# Minibinder design against a bacterial Knr4/Smi1-like domain-containing protein

Target sequence: MSKKDVDRLREKLPLPPLLMSLIQAGRWSNPGDEVMLRKIPFIHDPIIFLTTRESMDFNSGPLMGPDESEHAYFSEYRGALVGERELPWADVEKLIFIVVNERPGDDVGIALDYRTGIDTPRVIGMDWHSGKNCIYREISQSFEEFVELLEI

Starting binder: MDRQEALRALFKVIKWLKYLLQNPPTEEFVDEFGEEVRKNKEALQPFRDLLLKAADYTEKKVKKSEKYKDEEKLELAKKQLEILREVLQ

The two are predicted to dock like this:
Amino acid sequence: MSKKDVDRLREKLPLPPLLMSLIQAGRWSNPGDEVMLRKIPFIHDPIIFLTTRESMDFNSGPLMGPDESEHAYFSEYRGALVGERELPWADVEKLIFIVVNERPGDDVGIALDYRTGIDTPRVIGMDWHSGKNCIYREISQSFEEFVELLEI
Amino acid sequence: MDRQEALRALFKVIKWLKYLLQNPPTEEFVDEFGEEVRKNKEALQPFRDLLLKAADYTEKKVKKSEKYKDEEKLELAKKQLEILREVLQ
Repeated sequence: MSKKDVDRLREKLPLPPLLMSLIQAGRWSNPGDEVMLRKIPFIHDPIIFLTTRESMDFNSGPLMGPDESEHAYFSEYRGALVGERELPWADVEKLIFIVVNERPGDDVGIALDYRTGIDTPRVIGMDWHSGKNCIYREISQSFEEFVELLEI
Repeated sequence: MDRQEALRALFKVIKWLKYLLQNPPTEEFVDEFGEEVRKNKEALQPFRDLLLKAADYTEKKVKKSEKYKDEEKLELAKKQLEILREVLQ
């Protein structure tokens, strides 16, 4: 699958209306590392909430968009085309990160996972602590449930 | 070397380059990056050509960025990228 085909698929992944409302209201922000650790115990590193679609797209894909080698390694690393709803791997073409690591040396995130449906993404997160390699864990079955969990 | 560990090393460097595009570095930031790439020098070698392209790509973007109009910040970004190139020699 070429980069052009991947970009077209990503363009079809709408952000939840609630997320857009929270961003516009200035409410989409880290409720505190203590709260995040209590609510999502497998995310230990400092995190930052992404506030623009451009930043989400930037953090959800490779650095050099046209480079096919980077795309291939990125897909291998994050797990591409792994089938619907399958964990611990994620489908990088149906995933938009909305929270990422604050520090450049870390590699964590929370993402919308559209394998559950284009209008009904679930929320998943990266777990580096349950085994040798990263796995993706379901945090909530919907973005609305995620917002309730964090009490934002 | 475990394939996933090597890919992790690769994409930690890629994440550093992504942050460089969005955030001018400090001297401490450049030093931390240098420690990371030197620690993973062996793991990064299979990806040498990709990483050299990524460094060139990043430098081109940094030079055009309004965030890097400050010459001191631009020189630090160039220093960070040169460390990566030197490690990959």

All structures and binding outcomes here are computed predictions, and none is measured experimentally.

## Helix 1 and the target's aromatic patch and loops

Round 1. Here's what p.Arg8Phe + p.Leu10Asp does to the binder: it sharply lowers predicted affinity against the reference (the best design so far, initially the starting one). In the reference, binder Arg8 lies against target Tyr77 and Trp128, and Leu10 against Tyr73. The variant cannot be placed reliably, so its contacts are unknown. A carboxylate in place of leucine beside an aromatic ring is a plausible cost.

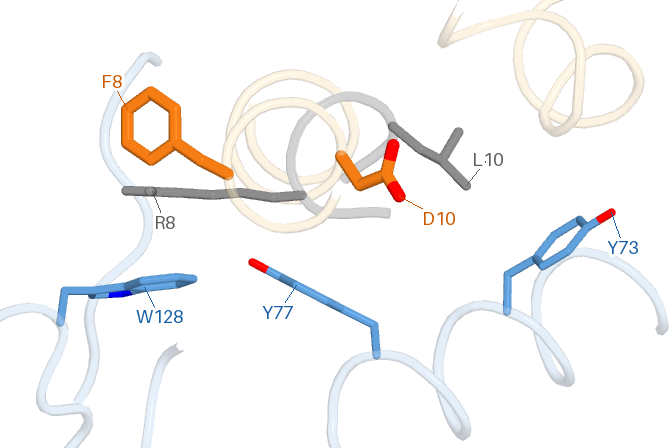
p.Arg8Phe + p.Leu10Asp laid onto the earlier pose near Tyr73, Tyr77 and Trp128, with old side chains gray, new ones orange and target residues blue. Only one of the repeated predictions is pictured each time, with dashes for its possible hydrogen bonds; a bond that most other predictions lack is treated as absent in the text.

Round 2. p.Lys18Glu + p.Phe29Met may leave the binder about as potent as the reference in predicted binding. Glu18 still rests on target Phe58 and Leu63 but lacks lysine's hydrogen bonds to the Phe58 and Gly61 backbone. Met29, in helix 2, loses target Pro104. Binder Lys15 and Tyr19 gain packing on target Gly105 and Arg103, perhaps compensating, though Lys15 loses its salt bridge to Asp107. The reference stays.

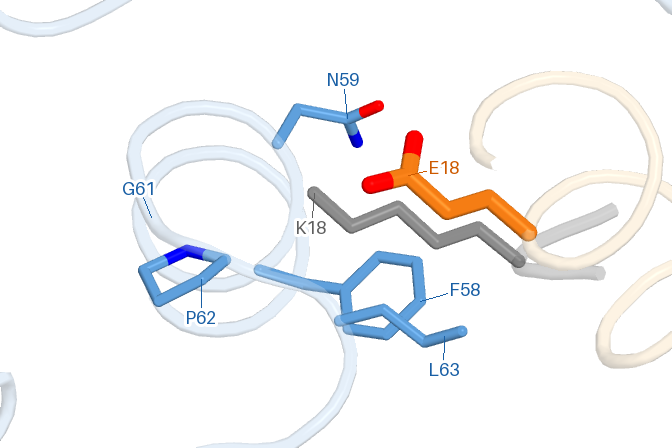
p.Lys18Glu beside target Phe58, Gly61 and Leu63.

Round 3. The predicted annotation for p.Lys15Asn + p.Phe29Gln is affinity-enhancing. Binder Lys15 pairs with target Asp107 and hydrogen-bonds to Asn101, but sits near the positive Arg78. Neutral Asn15 hydrogen-bonds to Asp107 and the Asp106 backbone, probably avoiding that repulsion. Gln29 gives up the contact with target Pro104. Neither replacement is tested alone, and both enter the reference.

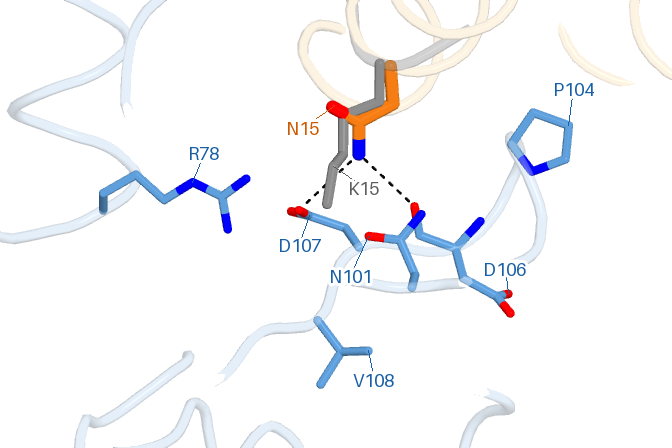
p.Lys15Asn among target Arg78, Asn101, Asp106 and Asp107.

Round 4. What p.Trp16Phe + p.Leu21Ile + p.Phe33Ala does is lower predicted affinity. Phe16 keeps target Pro104, adding a backbone hydrogen bond, but leaves Gly105. Ile21 keeps target Phe58 and loses Leu63, perhaps because it branches closer to the backbone. Binder position 33 has no lasting target contact either way, so any effect there may be on the fold.

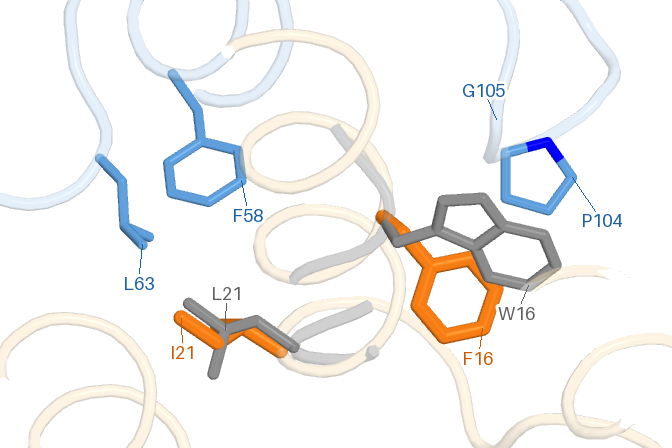
p.Trp16Phe and p.Leu21Ile with target Phe58, Leu63, Pro104 and Gly105.

Round 5. p.Arg3Tyr + p.Leu17His + p.Tyr19Ile may render the binder far less potent in predicted binding. Tyr3 trades a salt bridge with target Glu76 for a hydrogen bond and packing, while Ile19 keeps Pro104. His17 sets a polar ring against the nonpolar target Leu63, probably a poor match, and binder Leu21 loses that same leucine.

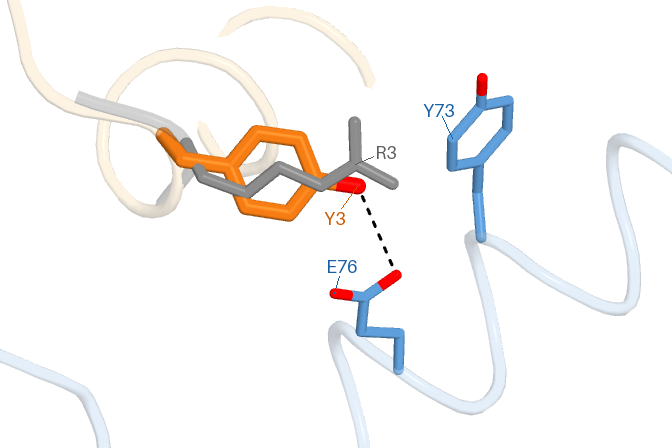
p.Arg3Tyr beside target Tyr73 and Glu76.

Round 6. The modelled annotation for p.Gln4Met + p.Trp16Phe + p.Gln22Glu is affinity-enhancing. Binder position 4 moves from target Asn133 to Tyr77, whose ring suits methionine's flexible, nonpolar chain. Phe16 covers target Pro104 and Gly105 as tryptophan does. Glu22 keeps target Phe58 and adds hydrogen bonds to Ser55 and Asn59. Binder Gln29 also reaches Pro104, while Asn15 loses its Asp106 bond. The gains at positions 4 and 22 offer a plausible explanation, and all three replacements carry forward.

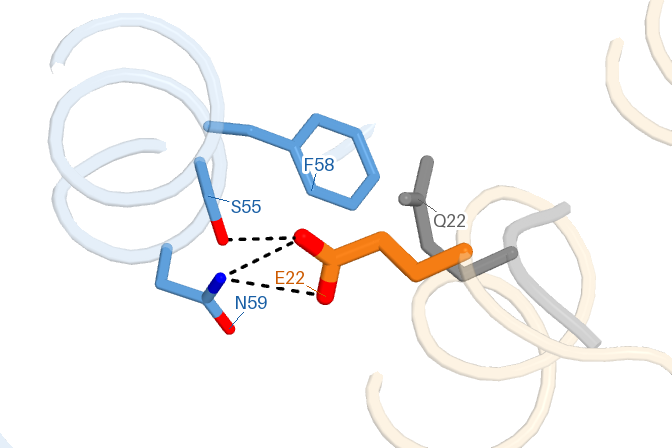
p.Gln22Glu with target Ser55, Phe58 and Asn59.

Round 7. With p.Arg3Val + p.Phe11Ile + p.Phe16His, predicted affinity falls. Val3 only grazes target Glu76, forfeiting the salt bridge. Binder Phe11 spans target Tyr73, Phe74 and Tyr77, whereas the smaller Ile11 misses Tyr73. His16 keeps Pro104 and Gly105, which makes the other two replacements the likelier costs.

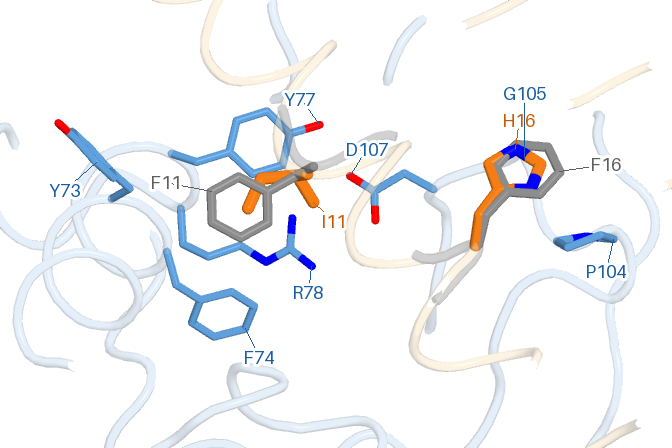
p.Phe11Ile and p.Phe16His with target Tyr73, Phe74, Tyr77, Pro104 and Gly105.

## Helices 1 and 3 around target Leu63 and Met64

Round 8. p.Phe16Tyr + p.Leu17Trp + p.Thr58Phe may make the binder much less potent than the reference, as modelled. Tyr16 keeps target Pro104 but loses Gly105. Trp17 still meets target Leu63, while binder position 58, in helix 3, loses its faint contact there. Crowding by the larger rings could explain why binder Leu21 leaves Leu63 and Glu22 leaves Ser55 and Phe58.

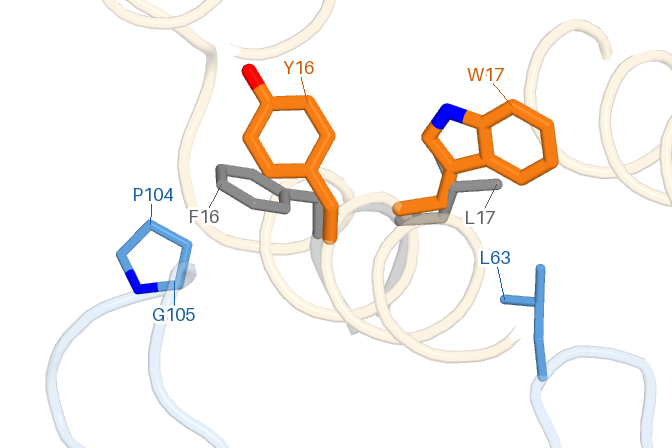
p.Phe16Tyr and p.Leu17Trp with target Leu63, Pro104 and Gly105.

Round 9. The predicted annotation for p.Phe11Met + p.Lys53Arg is affinity-reducing. Met11 reaches the same target aromatics as phenylalanine. Arg53, like lysine, lies along target Met64 and forms a salt bridge with Asp67. The contacts do not explain the drop.

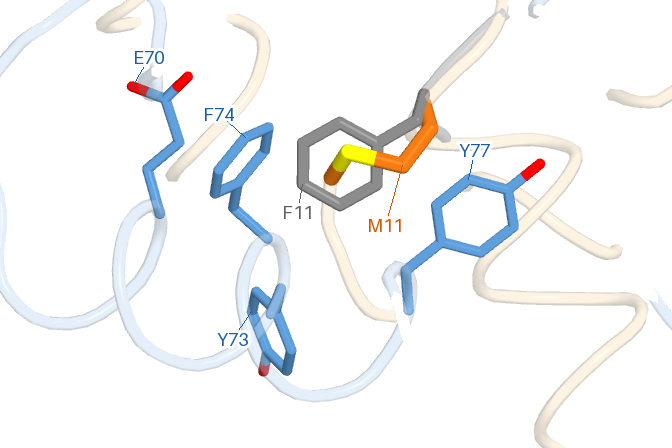
p.Phe11Met with target Tyr73, Phe74 and Tyr77.

## The binder's N-terminal end and the aromatic patch

Round 10. Here's what p.Met4Leu + p.Phe16Lys + p.Phe47Leu does: it greatly lowers predicted affinity. Leu4 leaves target Tyr77 for Asn133. Lys16 keeps Pro104 and Gly105, and Leu47, in a binder loop, keeps Tyr73, though neither offers a flat ring. Binder Asp2 loses its salt bridge to target Lys132 and Asn15 its bond to Asp107, suggesting a wider disturbance.

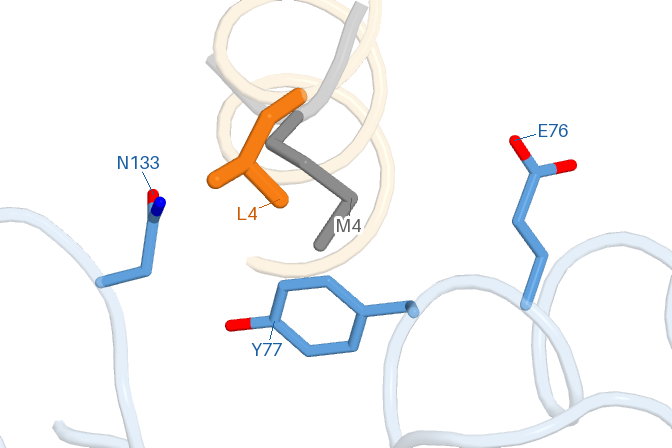
p.Met4Leu near target Glu76, Tyr77 and Asn133.

Round 11. p.Asp2Tyr + p.Arg8Phe + p.Gln29Glu may render the binder less potent in predicted binding. Uncharged Tyr2 loses the salt bridge to target Lys132, and Glu29 only brushes Pro104. Phe8 keeps target Trp128 but not Tyr77, which binder Met4 also loses. Arginine's long chain seems better able to span both rings.

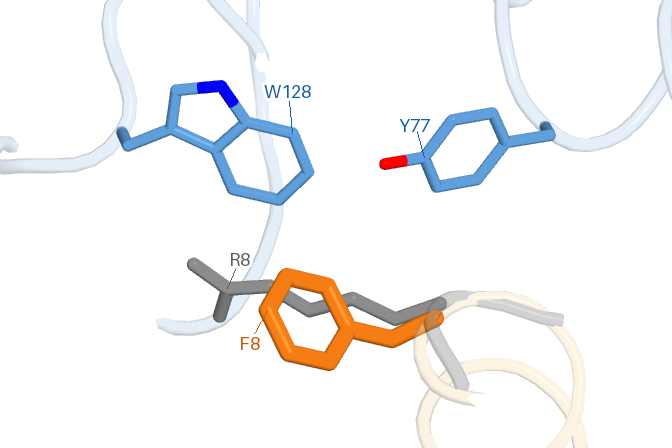
p.Arg8Phe with target Tyr77 and Trp128.

Round 12. The computed annotation for p.Phe11Met + p.Val62Ile is affinity-reducing. Met11 retains target Tyr73, Phe74 and Tyr77, and binder position 62, in helix 3, has no stable target contact before or after. The contacts leave this result unexplained.

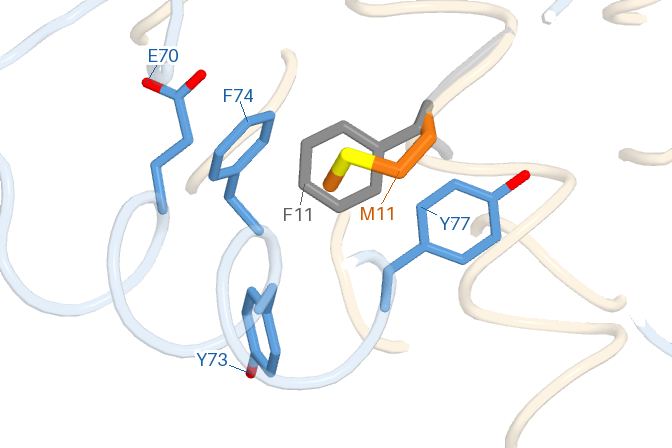
p.Phe11Met near target Glu70, Tyr73, Phe74 and Tyr77.

Round 13. Here, p.Phe11Met + p.Phe33Ala lowers predicted affinity. Met11 again keeps its aromatic partners. Ala33 makes no steady target contact, but binder Gln29 slips off target Pro104, so the missing ring may have helped position helix 2.

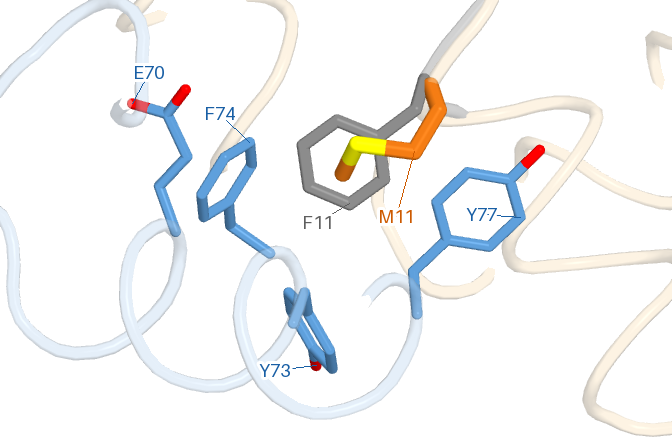
p.Phe11Met beside the target's Tyr73, Phe74 and Tyr77.

## Across the binding face

Round 14. p.Ile14Val + p.Phe16Arg + p.Ala54Ile may leave the binder far less potent than the reference, by prediction. Val14 keeps target Leu63, and Arg16 keeps Pro104 and Gly105. Binder Ala54, in helix 3, touches target Met64, while the bulkier Ile54 also reaches Leu63 and Glu70. Binder Leu17 loses Leu63, so the added bulk may displace existing packing.

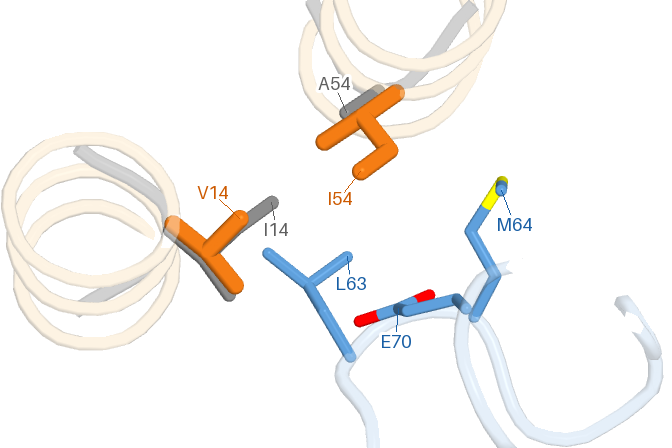
p.Ala54Ile and p.Ile14Val with target Leu63, Met64 and Glu70.

Round 15. The predicted annotation for p.Phe11Met + p.Leu21Ile is roughly affinity-neutral, and the reference stays. Met11 holds the same target rings, Ile21 keeps Phe58 but loses Leu63, and binder Leu50 gains target Met64. Methionine at position 11 thus seems tolerable in some combinations, and neither replacement can simply be blamed for the earlier drops.

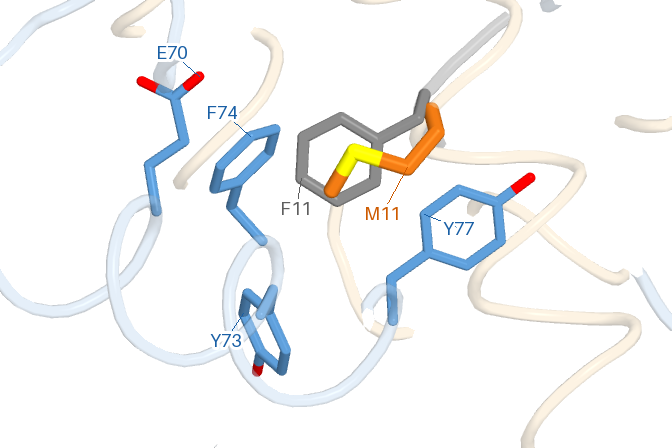
p.Phe11Met with target Glu70, Tyr73, Phe74 and Tyr77.

Round 16. What p.Met4Gln + p.Asn15Lys + p.Phe16Trp does is lower predicted affinity. All three restore starting residues. Gln4 returns from target Tyr77 to Asn133, Lys15 regains Asn101 but again sits near Arg78, and Trp16 keeps Pro104 and Gly105. Binder Glu22 loses its bond to target Asn59. This fits the readings of rounds 3 and 6 without isolating a cause.

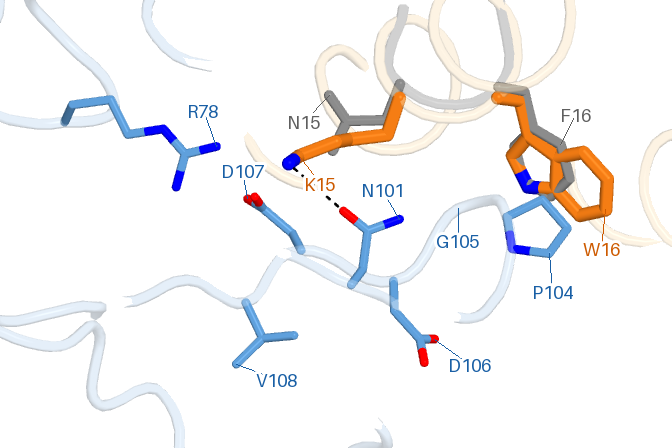
p.Asn15Lys and p.Phe16Trp with target Arg78, Asn101, Pro104, Gly105 and Asp107.

Round 17. p.Arg3Asn + p.Phe47Leu + p.Leu50Phe may render the binder less potent in predicted binding. Asn3 hydrogen-bonds to target Glu76 in place of the salt bridge. Leu47 keeps Tyr73, and Phe50, in helix 3, adds Met64 to its contacts with Glu70 and Tyr73. Binder Asp2 also loses target Lys132, and Glu22 loses Asn59. These polar losses may outweigh the extra packing.

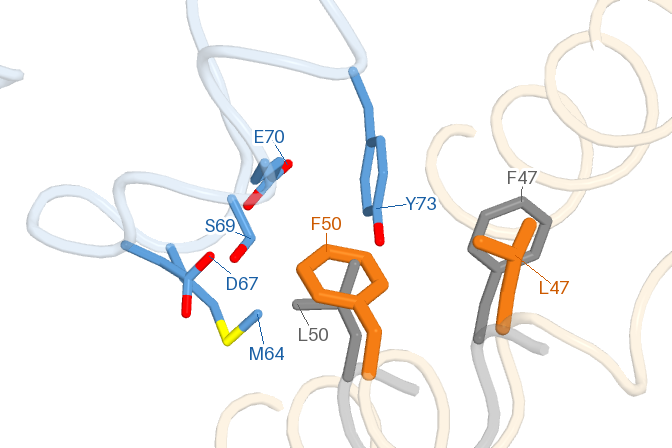
p.Leu50Phe and p.Phe47Leu with target Met64, Glu70 and Tyr73.

## What the target favors

The best design is that of round 6, which has a confidently modelled interface and is predicted to bind better than the start. It carries p.Gln4Met + p.Lys15Asn + p.Trp16Phe + p.Gln22Glu + p.Phe29Gln.

Final binder: MDRMEALRALFKVINFLKYLLENPPTEEQVDEFGEEVRKNKEALQPFRDLLLKAADYTEKKVKKSEKYKDEEKLELAKKQLEILREVLQ

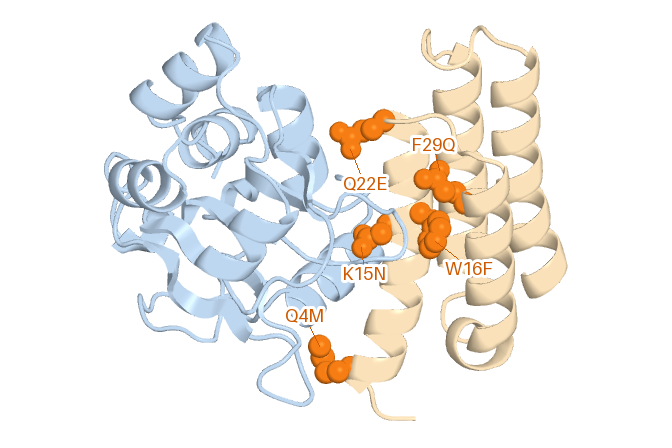
The final complex, with the target pale blue, the binder pale orange and side chains that differ from the start as orange spheres.

The predictions favor a largely nonpolar helix 1 face. Binder Met4, Leu7, Leu10 and Phe11, the long chain of Arg8, and the loop's Phe47 cover the target's aromatic patch around Tyr73 and Tyr77. Target Leu63 and Met64 take aliphatic residues at binder positions 14, 17 and 21, a small Ala54 and the ring of Tyr57. Binder Phe16 and Tyr19 lay rings on target Pro104.

Around this core, the favored binder keeps Asp2, Arg3 and Lys53 opposite target Lys132, Glu76 and Asp67. It has neutral Asn15 at target Asp107, and Glu22 accepting hydrogen bonds from Ser55 and Asn59.

The predictions disfavor combinations that break the N-terminal salt bridges, put charge at binder position 10, 15 or 16, or add bulk or polarity near target Leu63. Every round combines replacements, so these single-position preferences remain inferences.